The lone tryptophan of our target, a DUF3219 domain-containing protein from Bacillaceae, lies on a strand within the binding site. A valine and a proline sit close by, and the site continues onto a helix that mixes glutamates with threonines and nonpolar side chains.

Target: MNTEVWLNKVPIKVFNYKEILDVDAKTLKSVTFDFEVRSEEYHTITTLLYDRTFDVNIPSRQRSFQGEIYNYSTSITNLYEKNQVGIFHLELREIK

Starting nanobody (VHH): EVQLVESGGGLVQAGGSLRLSCVASGITIIGGVLAWYRQPPGNERDWVATIYGDRTSYADSVKGRFTVSRDNAKNTLYLQMNSLEPEDTATYYCWDHSRKIWGQGTLVTVSS

Residues are numbered sequentially along each chain, not by an antibody scheme, and every mutation is in the binder. All structures and binding effects here are computed, not measured.

## Serine at 31

Q: How does Gly31Ser alter the interaction with the target?

A: The predicted interaction is essentially unaltered, so glycine stays. This CDR1 position loses its backbone hydrogen bond to target Thr44, as binder Ser98 loses its own bond there, and binder Ile30 leaves target Glu40. The contacts do not explain why this costs so little.

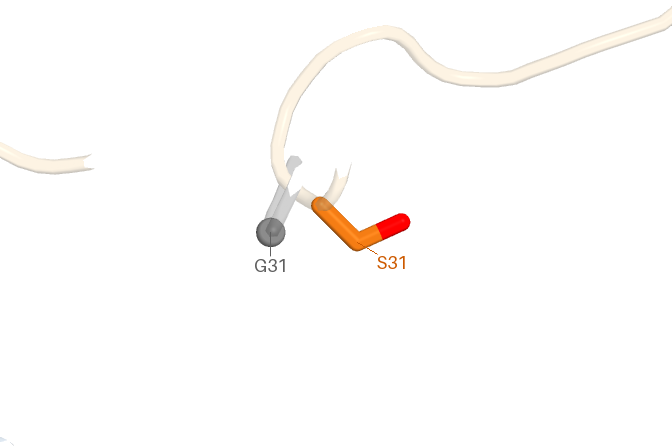
Gly31Ser, with the old binder overlaid on the new pose, the old side chain gray and the new orange; target residues, blue in close-ups, are too distant to appear. The close-ups each come from a single predicted structure, whose polar contacts are dashed; a bond that most other predictions lack is treated as absent in the text.

## Valine at 57

Q: True or false: Ser57Val changes binding very little.

A: False; predicted binding deteriorates sharply. Both side chains rest against target Trp6 and Pro11, but this CDR2 serine also hydrogen-bonds to the backbone of target Lys9. Valine has no hydroxyl to offer. Binder Thr50 picks up a bond to that backbone, apparently a poor substitute.

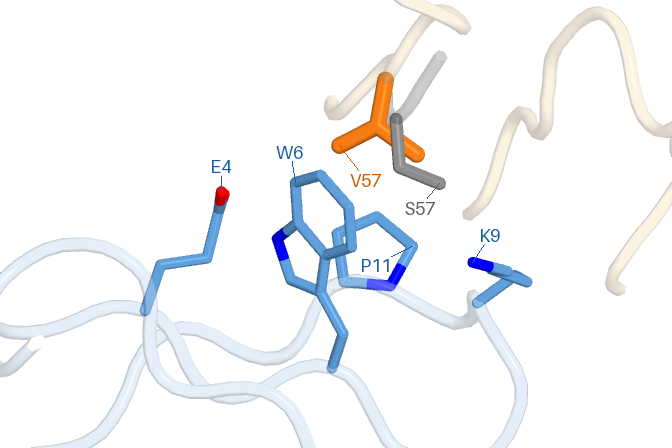
Ser57Val beside target Glu4, Trp6, Lys9 and Pro11.

## Threonine at 32

Q: Verdict on Gly32Thr?

A: Neutral in the prediction, and not kept. Glycine and threonine alike only graze target Thr44, so the added CDR1 side chain seems to find little to do.

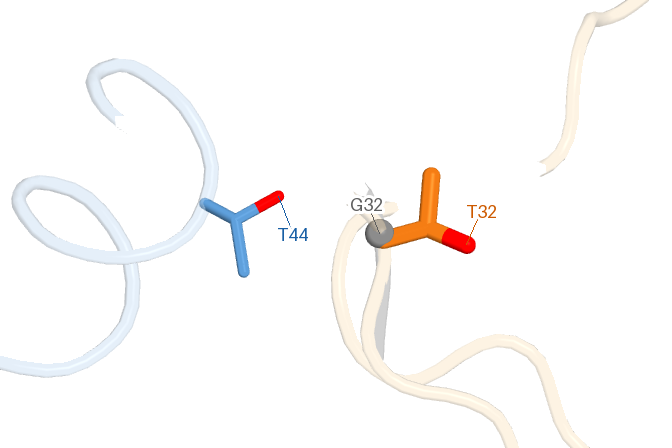
Gly32Thr beside target Thr44.

## Isoleucine at 52

Q: If the Tyr52Ile variant were built, would it beat the starting design?

A: Probably not; it is predicted to fall far short. The CDR2 tyrosine spans strand and helix, touching target Val10, Pro11, Ile12 and Ile45 and hydrogen-bonding to Glu41. The variant cannot be placed reliably, which suggests that a shorter, branched side chain cannot replace the ring.

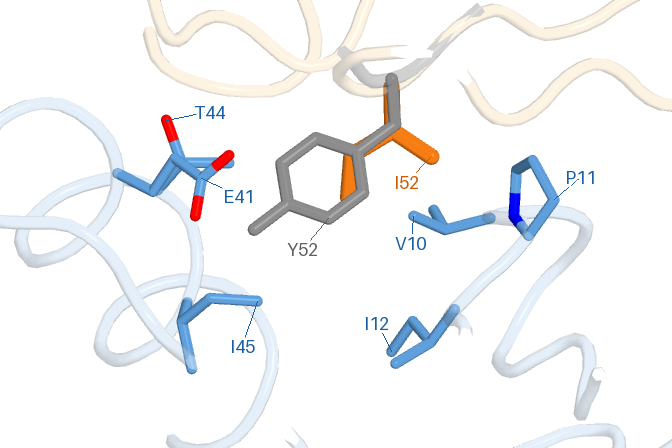
Tyr52Ile overlaid on the earlier pose, among target Val10, Pro11, Ile12, Glu41 and Ile45.

## Positions 56 and 57

Q: Could Thr56Asn with Ser57Asp give a tighter hold?

A: No, the modelled hold is far looser, with no dependable pose. Binder Thr56 only brushes target Glu4 and Pro11, whereas Ser57 bonds to the target's Lys9 backbone. A charged aspartate cannot donate a hydrogen bond there, a plausible cause, though the two mutations cannot be separated.

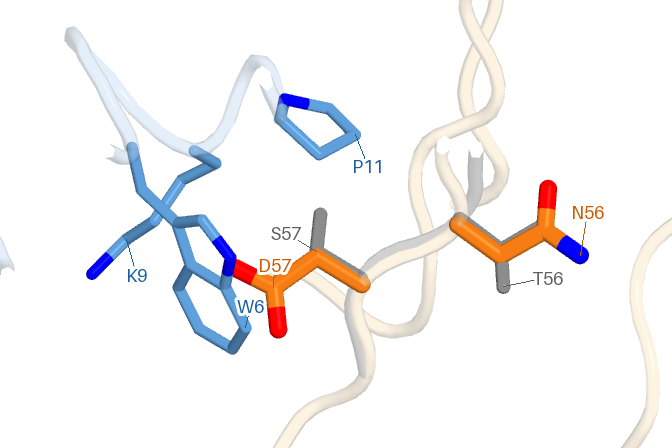
Thr56Asn and Ser57Asp overlaid on the earlier pose, near target Trp6, Lys9 and Pro11.

## Aspartate at 55

Q: What does Arg55Asp do to the interaction?

A: The computed interaction is greatly diminished. The long CDR2 arginine lies along target Pro11, Ile12 and Lys13, while the variant has no trustworthy placement. Aspartate's negative charge may be unwelcome near target Glu4.

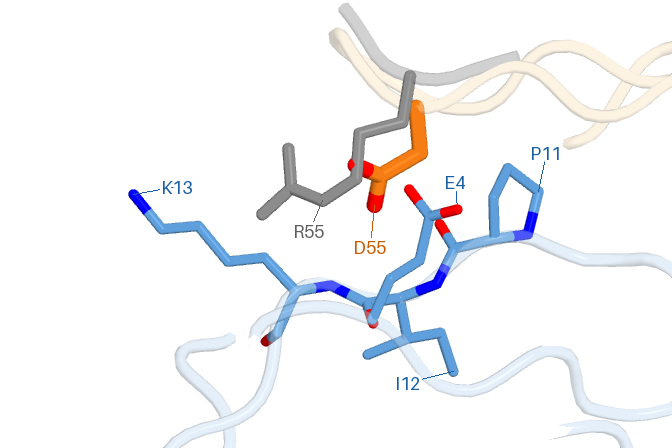
Arg55Asp overlaid on the earlier pose, near target Glu4, Pro11, Ile12 and Lys13.

## Positions 33 and 52

Q: True or false: Val33Ile with Tyr52Phe makes little difference.

A: False; predicted binding improves, and this becomes the best design so far. In CDR1, Ile33 keeps valine's contacts with target Val10 and Thr44. Binder Phe52 stays against target Val10, Glu41 and Ile45 but gives up Pro11, Ile12 and the hydrogen bond to Glu41, which now forms a salt bridge with binder Arg55. The more hydrophobic pair may suit the surface around target Val10, but neither mutation can take sole credit.

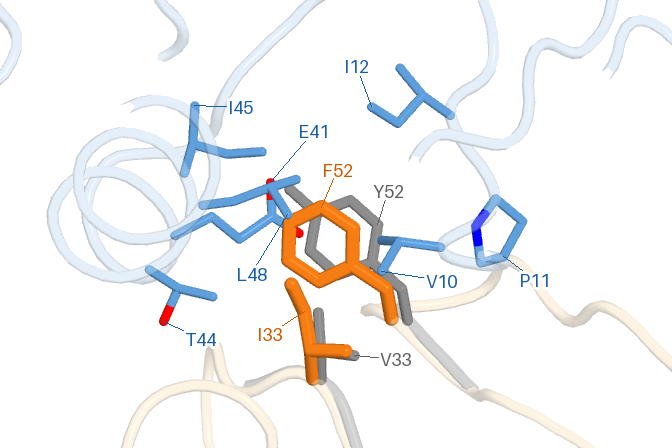
Val33Ile and Tyr52Phe among target Val10, Pro11, Glu41, Thr44, Ile45 and Leu48.

## Valine at 50

Q: Verdict on adding Thr50Val?

A: Neutral, as modelled, so threonine stays. This CDR2 threonine touches target Pro11, and the similarly shaped valine also reaches Lys9 and Val10. Additional contacts need not mean better predicted binding.

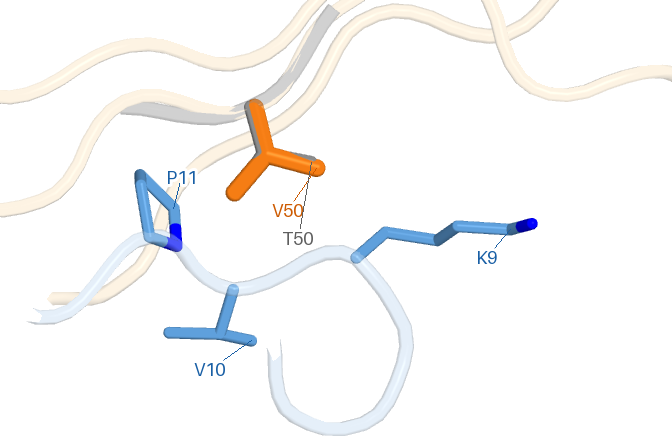
Thr50Val beside target Lys9, Val10 and Pro11.

## Serine at 53

Q: Would a Gly53Ser variant, once built, beat the best design so far?

A: Most likely, yes; it is predicted to bind better and is carried forward. Where glycine hardly reaches target Glu41, this CDR2 serine hydrogen-bonds to both Arg38 and Glu41. A hydroxyl can accept from one and donate to the other. Shifts nearby may also contribute: binder Ile33 reaches target Leu48, binder Thr50 meets target Val10, and binder Arg55 moves its salt bridge from target Glu41 to Glu4.

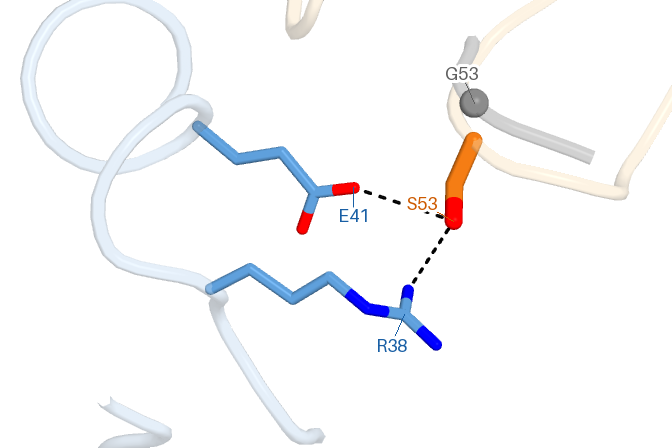
Gly53Ser beside target Arg38 and Glu41.

## Valine at 31

Q: Could Gly31Val tighten the hold?

A: No, a looser hold is expected. Valine keeps the backbone bond to target Thr44 and adds contact with Glu40, but binder Ile30 loses that glutamate and binder His97 loses target Leu48. The added bulk may disturb how the loops settle.

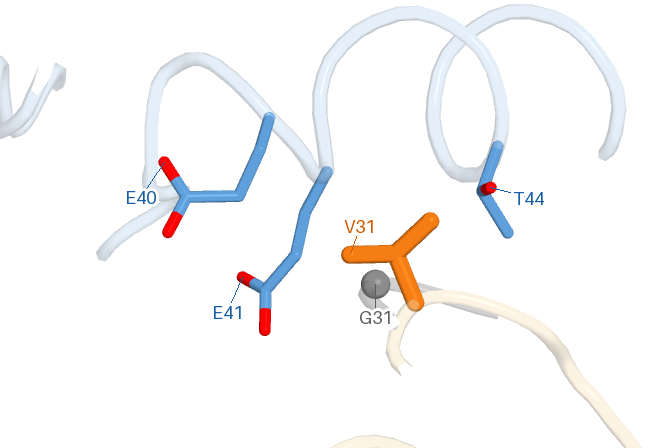
Gly31Val beside target Glu40, Glu41 and Thr44.

## Positions 31 and 53

Q: How do Gly31Gln and Ser53Phe together alter the interaction?

A: It is predicted to be much diminished. Binder Gln31 retains the backbone bond to target Thr44, but Phe53 trades serine's hydrogen bonds for contact with target Glu40 and Glu41. A nonpolar ring probably suits that charged patch poorly, though glutamine may share the blame. A new salt bridge from binder Asp54 to target Arg38 does not rescue the variant.

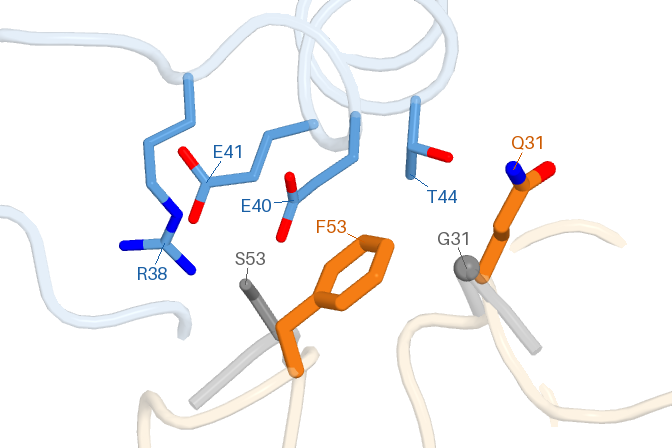
Gly31Gln and Ser53Phe near target Arg38, Glu40, Glu41 and Thr44, with the old binder overlaid on the new pose.

## Valine at 57, revisited

Q: True or false: in the best design so far, Ser57Val hardly matters.

A: False; computed binding deteriorates. Valine again keeps target Trp6 and Pro11 while losing the bond to the Lys9 backbone, and the binder's framework Trp47 also slips off target Trp6. A penalty in both backgrounds suggests that this hydrogen bond matters.

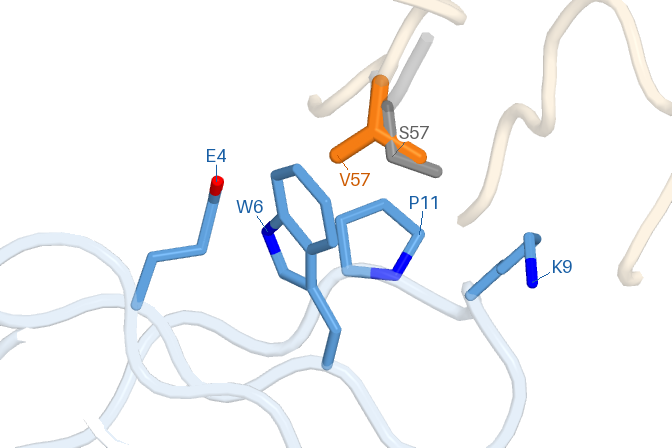
Ser57Val with target Glu4, Trp6, Lys9 and Pro11.

## Positions 30 and 53

Q: Verdict on Ile30Val with Ser53Gly?

A: Detrimental, by prediction. Binder Val30 still touches target Glu40, but glycine gives up the bonds to target Arg38 and Glu41. Binder Ile33 also loses target Leu48, and binder Arg55 its salt bridge. Since this reverses an earlier single-mutation gain, position 53 is the likelier cause.

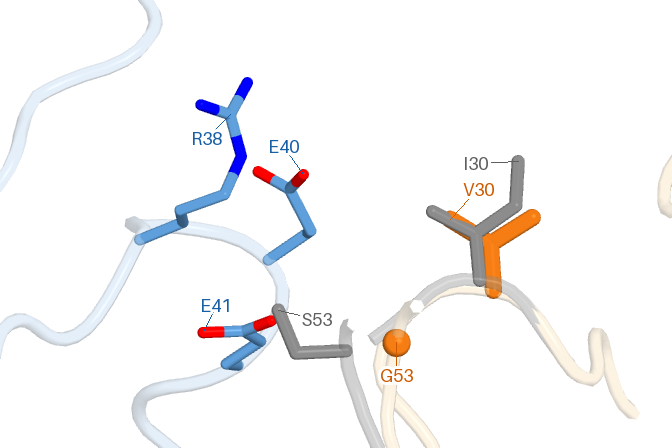
Ile30Val and Ser53Gly beside target Arg38, Glu40 and Glu41.

## Isoleucine at 98

Q: If built, would Ser98Ile outdo the best design so far?

A: Probably not; they are predicted to be even, and serine stays. Serine in CDR3 only skims target Thr44 and Thr47, while isoleucine presses on both and on Leu48. However, binder Ile33 and His97 lose that leucine, so gains and losses may cancel.

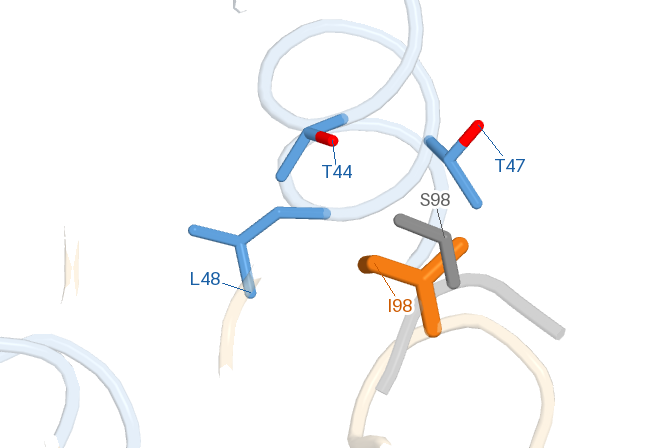
Ser98Ile beside target Thr44, Thr47 and Leu48.

## Positions 53 and 55

Q: Could Ser53Ala with Arg55Ser strengthen the hold?

A: No, the modelled hold stays similar, and neither is kept. Binder Ala53 loses the bonds to target Arg38 and Glu41. Binder Ser55 keeps target Pro11, leaves Lys13 and replaces the Glu4 salt bridge with a hydrogen bond. The contacts do not explain the tie, but in this combination neither original side chain appears essential.

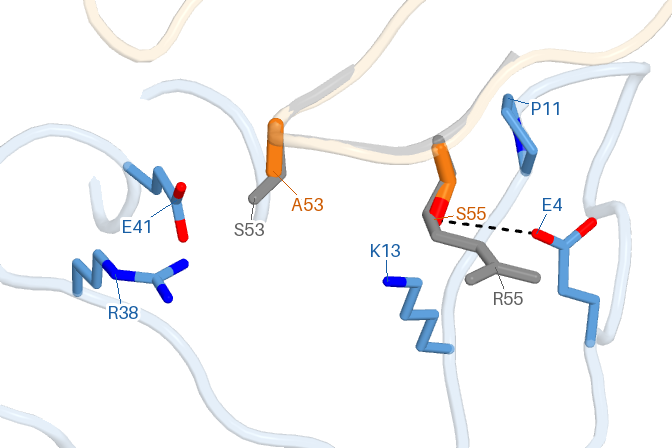
Ser53Ala and Arg55Ser among target Glu4, Pro11, Lys13, Arg38 and Glu41.

## Positions 31 and 33

Q: What happens to the interaction with Gly31Ser and Ile33Val?

A: It is greatly diminished in the prediction. Binder Ser31 keeps the backbone bond to target Thr44, touches Glu40 and Glu41, and bonds to the Glu40 backbone. Binder Val33, however, retains only target Val10, losing Thr44 and Leu48. Shortening it is a plausible cause, since Gly31Ser alone is neutral, although that result comes from a different background.

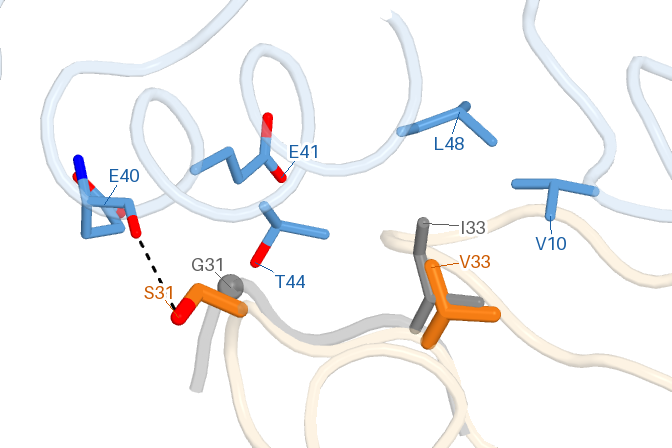
Gly31Ser and Ile33Val among target Val10, Glu40, Glu41, Thr44 and Leu48.

## Asparagine at 57

Q: True or false: Ser57Asn changes binding very little.

A: True, as computed, so serine stays. Asparagine preserves the contacts with target Trp6 and Pro11 and the bond to the Lys9 backbone. Binder Trp47 loses target Trp6 here without evident cost, which points to the missing hydrogen bond as valine's problem.

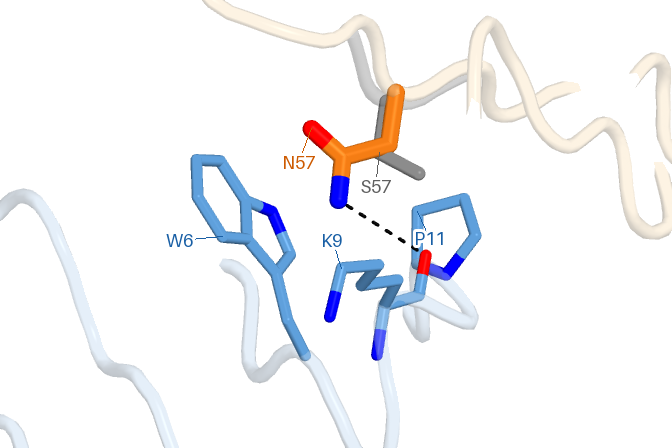
Ser57Asn beside target Trp6, Lys9 and Pro11.

## Leucine at 31

Q: Verdict on Gly31Leu?

A: Detrimental to predicted binding. Like valine, leucine keeps the backbone bond to target Thr44 and takes over Glu40 from binder Ile30, while binder Arg55 loses its salt bridge to target Glu4. The neutral Gly31Ser also loses the Ile30 contact, so bulk seems a better explanation than that loss alone.

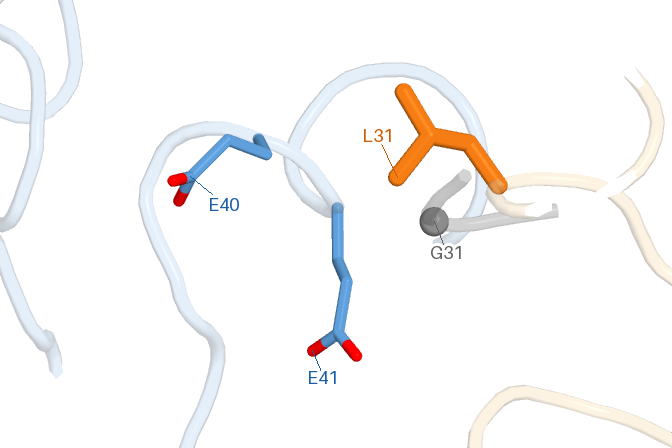
Gly31Leu beside target Glu40 and Glu41.

## What this target wants

The best design overall carries Val33Ile, Tyr52Phe and Gly53Ser. It is predicted to bind far better than the start, with a confidently modelled interface.

Final design: EVQLVESGGGLVQAGGSLRLSCVASGITIIGGILAWYRQPPGNERDWVATIFSDRTSYADSVKGRFTVSRDNAKNTLYLQMNSLEPEDTATYYCWDHSRKIWGQGTLVTVSS

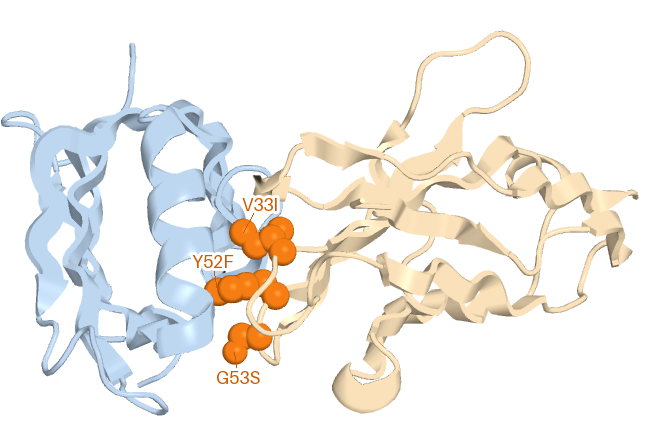
The final complex, with the target pale blue, the binder pale orange and the side chains changed by Val33Ile, Tyr52Phe and Gly53Ser as orange spheres.

Where strand meets helix, the predictions favor a hydrophobic center: isoleucine at binder position 33 against target Val10, Thr44 and Leu48, and an aromatic ring at 52 against target Val10, Glu41 and Ile45. Around it they favor a small residue at 53, with serine reaching target Arg38 and Glu41, and a hydrogen-bond donor at 57, serine or asparagine, for the target's Lys9 backbone. Glycine suffices at 31, where the backbone bonds to target Thr44. Binder Ile30, Trp47, Thr50, Arg55 and His97 complete the interface, and the mutations tried at 32, 50 and 98 make little difference.

The predictions disfavor bulk at 31, isoleucine in place of the ring at 52, aspartate at 55 and valine at 57. Phenylalanine at 53 and aspartate at 57 also look best avoided, though each appears only alongside another mutation.